Biochemist: Which surface does the binder cover? The target is a DUF2867 domain-containing protein from Actinomycetes, and the binder is a 69-residue minibinder.

Target: MTENSEMRPTTGSAAPVAFQQHDIDESIRAHSGMAAYDYADQFTIVTKAAASATPEEWARIALDEVAGTQGQVVWRVVLGLRLARRSAAGQVAGWPIVERGTTWITLGARSWLLSGRLVLEISDGTVSVGTFLRYESRLGGRVWAAVSPGHRRFAPELLNEATRILSARS

Starting binder: MDNRTEELEFIEEMKEQAEKIKNPRKRKQLLNLLKFGYVLYENGDEEQFYKFMDAIFETISEIKEEEEQ

This is the structural model for those sequences.
Amino acid sequence: MTENSEMRPTTGSAAPVAFQQHDIDESIRAHSGMAAYDYADQFTIVTKAAASATPEEWARIALDEVAGTQGQVVWRVVLGLRLARRSAAGQVAGWPIVERGTTWITLGARSWLLSGRLVLEISDGTVSVGTFLRYESRLGGRVWAAVSPGHRRFAPELLNEATRILSARS
Amino acid sequence: MDNRTEELEFIEEMKEQAEKIKNPRKRKQLLNLLKFGYVLYENGDEEQFYKFMDAIFETISEIKEEEEQ
């Protein structure tokens, strides 16, 4: 998604950079509400902006504003997930809200191919997003195998851009 | 017939088979996945393309068998 190269002169400032965290935090695993999954990952960004918004606000910026139409196509068309209308209550970027608390929000959706949970958690100057999938069919696993390299490439960019947006607001 | 033509024919054959599926949600999803198959075809990763398309073929066969029962 991020192209680049039009080189924007964002003068020299070292922006925070999200990274894949290979040891998935137990709190994020627990908040997923998915006892058995076939795939999981976590991406984390360290930022002074972490506490500047609620988990739901962070999720709306990353998944609705930053992920945009491309996110919707991947979720609704490629993965076939049953998402809510983006005008409905109780959803983020179409993803139904499963649970939320002071420091986290869990989103969930499913299709006949796979079931998914997204967890966004704020903790001590960090924001993390966990993705948890259970394959409901062999085809679901193959679809995710084809999608997941792109997902891993773009997931940190969602956090990077959301951080820039929130930092600019403050 | 070269490798590229064979891949496009595979996609077209699977589209024809998918259109015969009675379940409208599964039919639509499979047709959408076949559009994504063109994306994998354009990427040029032959192994990924065939793994993806073989899973579609297997799934279509399973659905048709279920619908015949």

Structural biologist: A largely hydrophobic patch, formed by the target's helical V77, V78, L139, V143, A146 and V147 and its loop residues W112 and L113, with R138 and R142 alongside. The binder covers it with its second and third helices. All structures and binding outcomes here are predicted from models, not measured.

Biochemist: What does the first trial, A55I in the binder's third helix, do?

Structural biologist: It is predicted to impair binding severely. A55 sits against the target's L139 and R142, and with isoleucine no reliable pose emerges. A branched side chain probably lacks room there.

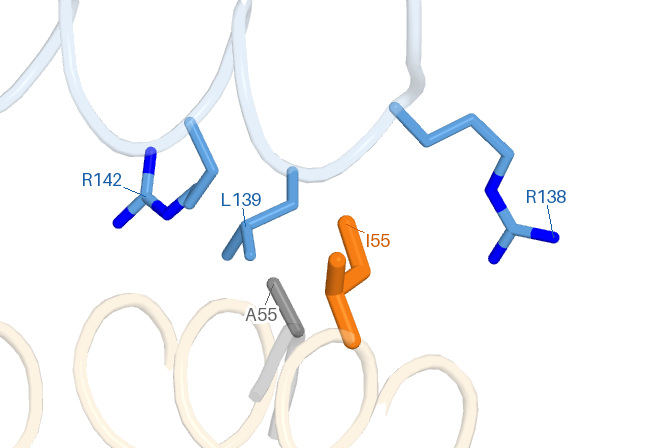
A55I near target R138, L139 and R142, with the old side chain gray, the new one orange and target residues blue. These views use one predicted model apiece and draw its polar contacts as dashes; the text goes by what most predictions agree on, which may be fewer bonds.

Biochemist: And F36T, in the second helix?

Structural biologist: Predicted affinity is essentially unchanged, so the starting design stays. F36 rests on the target's V78, A146 and V147, whereas threonine only grazes A146. Shifts elsewhere, including rearranged hydrogen bonds from the binder's Q29, may compensate.

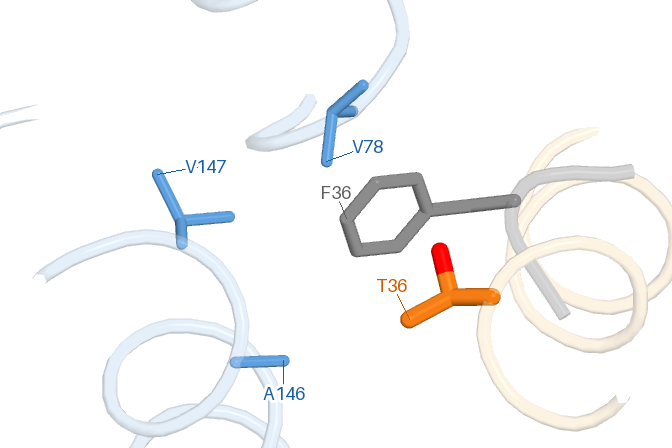
F36T with target V78, A146 and V147.

Biochemist: What about R25I, on the same helix?

Structural biologist: The modelled interface improves, making this the best design so far. R25 lies near the target's R82, another positive charge, while isoleucine just brushes the target's W112. Relief of that repulsion is the likely benefit.

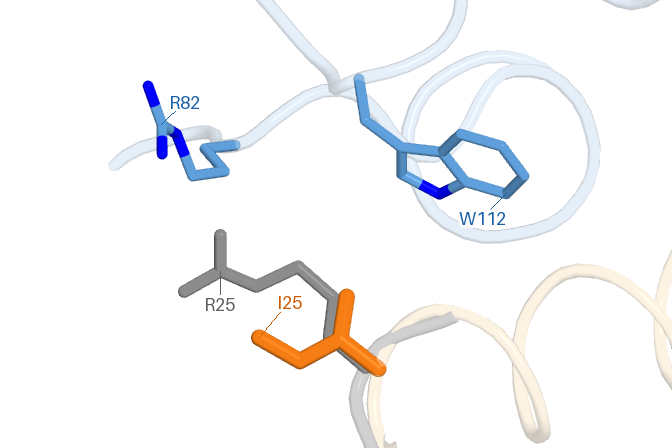
R25I with target R82 and W112.

Biochemist: Keeping I25, what happens with Q29E, F36M, L40F and I63A together?

Structural biologist: The predicted effect is strongly negative, and no dependable pose remains. Q29 normally hydrogen-bonds to the target backbone at V77 and V78 and lies against W112 and L113. Glutamate lacks its amide hydrogen donor, which could matter. But F36 and L40 also touch the target, unlike I63, so no single edit can be blamed.

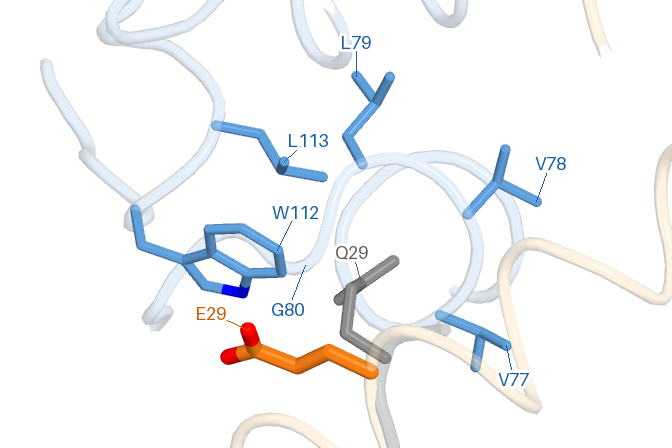
Q29E, laid onto the earlier design's pose, with target V77 to G80, W112 and L113.

Biochemist: How do I25V, Q29L, L40I and F52Y fare?

Structural biologist: Predicted affinity is much lower. L29 still meets the target's W112 and L113, but cannot make the backbone hydrogen bonds. I40 and Y52 keep their predecessors' contacts, while V25 drifts out of contact. The missing hydrogen bonds are a plausible cause, though not an isolated one.

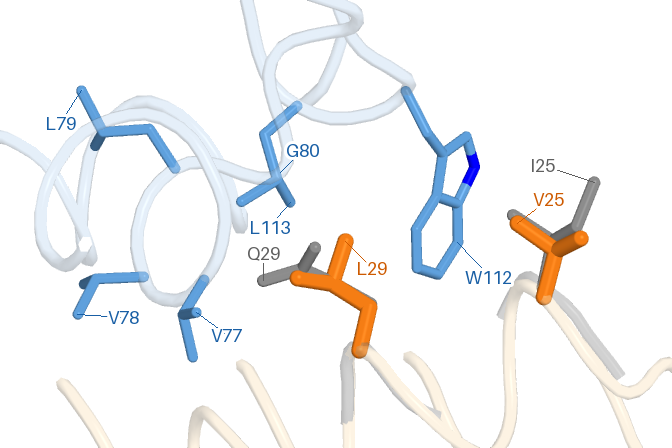
Q29L and I25V with target V77 to G80, W112 and L113.

Biochemist: And Q29R by itself?

Structural biologist: The modelled interface deteriorates sharply, with no trustworthy pose. Arginine can donate hydrogen bonds, but it is longer and charged, and presumably cannot fit where glutamine meets the target backbone.

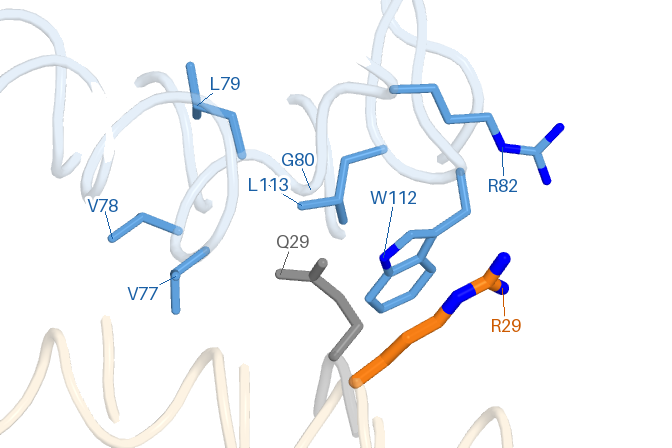
Q29R with target V77 to G80, R82, W112 and L113.

Biochemist: What does R4K do, in the first helix?

Structural biologist: Predicted binding hardly moves, and the edit is not kept. Neither side chain makes lasting contact with the target, and the charge is the same.

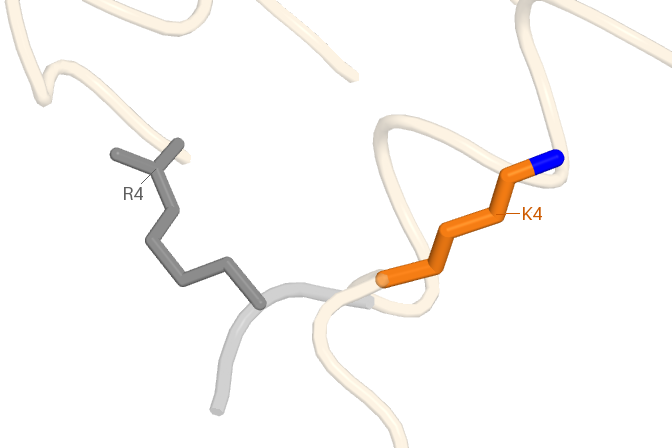
R4K, with the old binder laid onto the new pose and no target residue close enough to draw.

Biochemist: And L30F, in the second helix?

Structural biologist: That is predicted to impair binding. L30 only skims the target's L139. Phenylalanine presses against both L139 and W112, but the binder's T59 loses its contact with W112. The ring may displace a neighbour, so added contact need not mean a better fit.

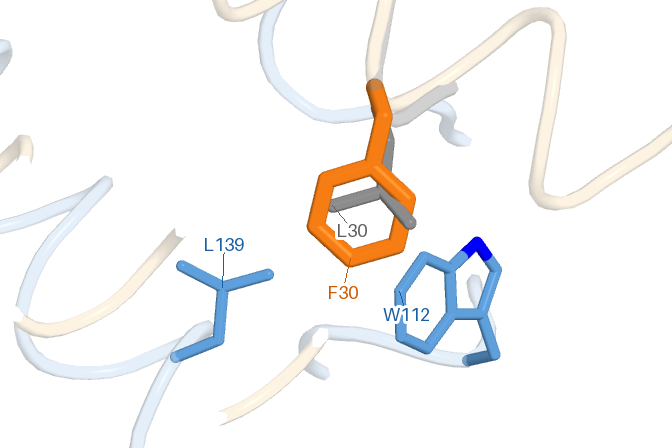
L30F with target W112 and L139.

Biochemist: What comes of Q29N?

Structural biologist: Predicted affinity is far lower, and the model finds no convincing pose. Asparagine keeps the amide but is one carbon shorter, which suggests that reaching the target's V77 and V78 backbone matters as much as the chemistry.

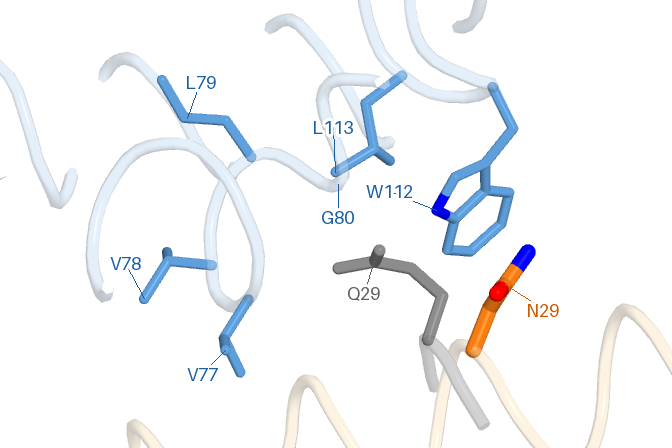
Q29N with target V77 to G80, W112 and L113.

Biochemist: How about F10Q, D45E, F52L and E62K?

Structural biologist: The modelled interface improves greatly, and this becomes the best design so far. In the third helix, F52 touches the target's V143 and A146, while leucine keeps only V143. K62 gives up the salt bridge from E62 to the target's R138. Position 10 and loop position 45 have no stable target contact before or after. Elsewhere, the binder's Q29 gains a hydrogen bond to the G80 backbone, and L30 settles against W112. The smaller leucine might let the binder seat better, but no edit can take the credit alone.

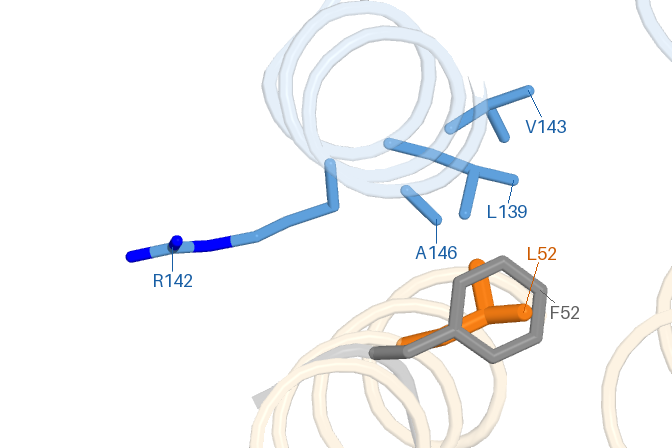
F52L with target L139, R142, V143 and A146.

Biochemist: With those four carried forward, what does Q29R do now?

Structural biologist: The predicted effect is again heavily negative. Arginine still touches the target's W112, but loses L113 and the hydrogen bonds to V77, V78 and G80. The binder's K26 and T59 also come away from W112. This supports the idea that arginine cannot reproduce glutamine's fit.

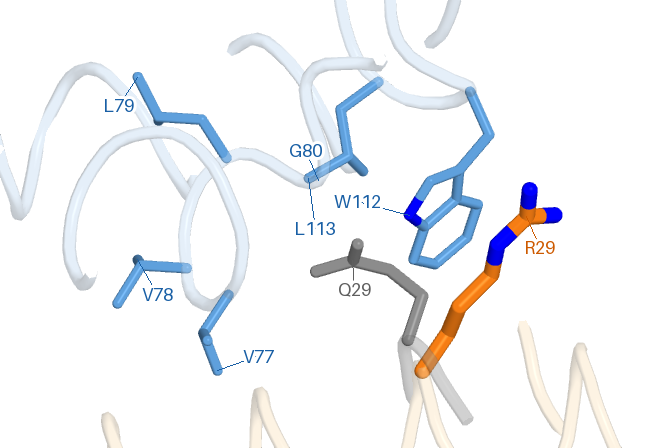
Q29R with target V77 to G80, W112 and L113.

Biochemist: And K51I, in the third helix?

Structural biologist: Predicted affinity is lower. K51 lies against the target's R142 despite their like charges, while isoleucine scarcely reaches R142 and A145. New salt bridges form, from the binder's E45 to R153 and D54 to R142, but Q29 loses G80, and L30 and L40 lose their packing. Lysine's long chain may be worth more than the repulsion costs.

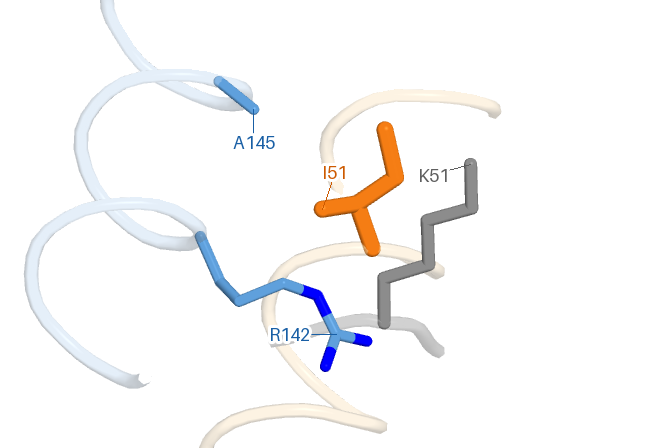
K51I with target R142 and A145.

Biochemist: What about K26F, Q29F, Q48V and K51Q?

Structural biologist: Together they are predicted to impair binding drastically, leaving no credible pose. They replace residues that rest on the target's W112, A146 and R142, and remove the hydrogen-bonding amide at 29. That loss fits the earlier pattern, though the others may contribute.

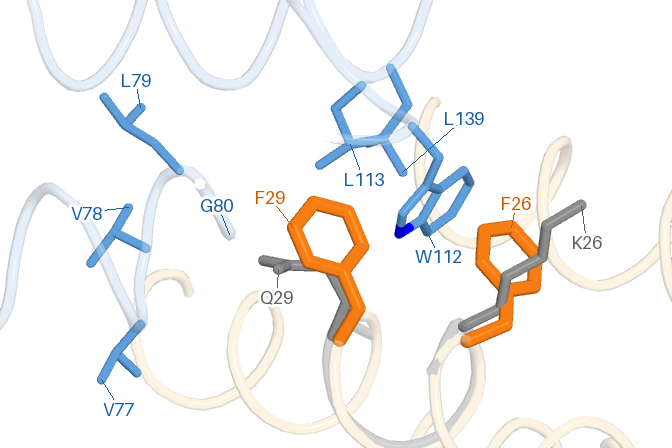
Q29F and K26F, laid onto the earlier design's pose, with target V77 to G80, W112, L113 and L139.

Biochemist: And L30D, L33F, L52N and E58T?

Structural biologist: The modelled interface deteriorates badly, with no settled pose. Polar side chains replace leucines on the target's W112 and V143, a bulkier ring replaces the leucine against V78, L139 and V143, and threonine cannot keep E58's salt bridge to R138. Any of these could be costly.

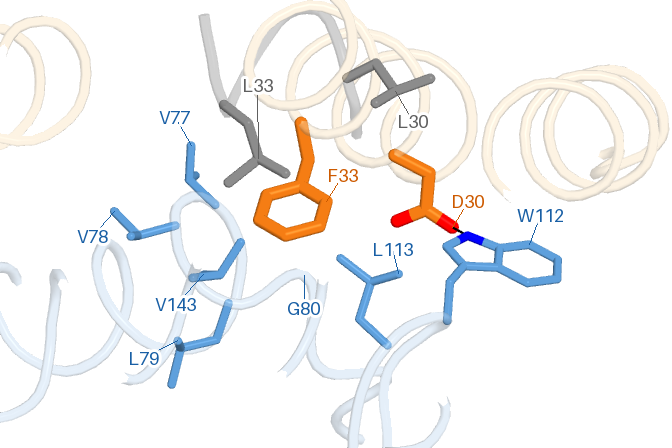
L33F and L30D with target V77 to G80, W112, L113 and V143.

Biochemist: What does I56V do, in the third helix?

Structural biologist: The predicted effect is neutral, and I56 stays. Both side chains make only glancing contact with the target's L139, so the missing methyl group seems to matter little.

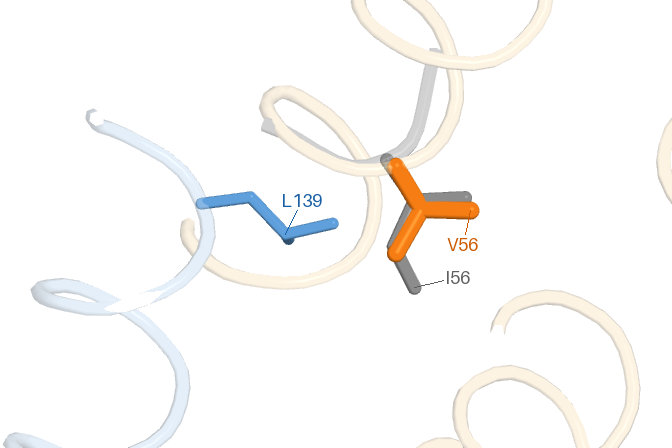
I56V with target L139.

Biochemist: How about Q29R, F36Y, K51I and T59E?

Structural biologist: Predicted affinity is lower, and the pose shifts. R29 touches the target's W112 without the backbone hydrogen bonds. Y36 keeps V78 and V147 but loses A146, I51 makes only faint contacts, and E59 keeps L139 but leaves W112. The drop is smaller than with Q29R alone, and the contacts don't clearly explain why.

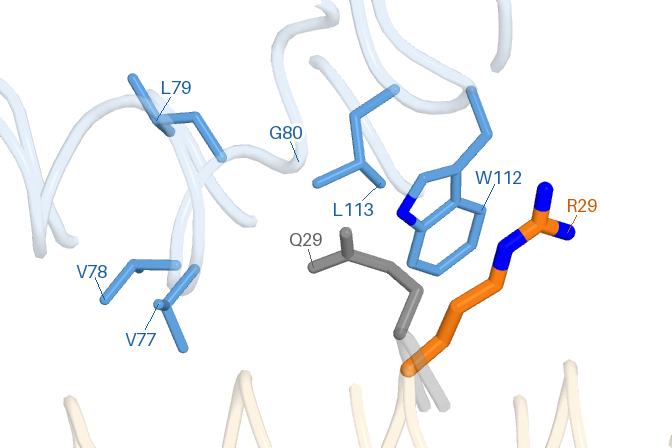
Q29R with target V77 to G80, W112 and L113.

Biochemist: Which design is best overall?

Structural biologist: The one combining R25I with F10Q, D45E, F52L and E62K. Its predicted binding is far better than the starting design's, and its interface is modelled with confidence.

Final binder: MDNRTEELEQIEEMKEQAEKIKNPIKRKQLLNLLKFGYVLYENGEEEQFYKLMDAIFETISKIKEEEEQ

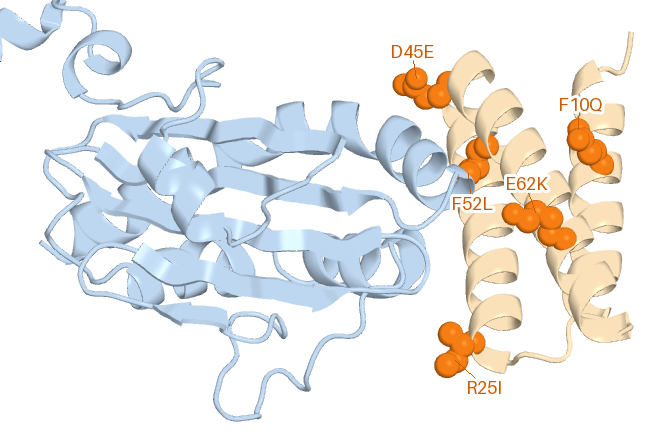
The final complex, with the target pale blue, the binder pale orange and side chains that differ from the start as orange spheres.

Biochemist: So what does this target want from a binder?

Structural biologist: Above all, the predictions favor glutamine at binder position 29, whose amide reaches the target backbone at V77, V78 and G80. Every variant replacing it fares worse. They also favor a small residue at 55, and uncharged isoleucine over arginine at 25, near the target's R82.

Leucines at 30, 33, 40 and 52 cover the hydrophobic patch, though only position 30 is tested alone. F36 joins them but tolerates threonine. K26 and T59 flank the target's W112, K51 lies along R142, and acidic D54 and E58 pair with R138.

The predictions argue against extra bulk at 30 or 55, against trading K51 for isoleucine just to remove a like charge, and against giving up the backbone hydrogen bonds at 29.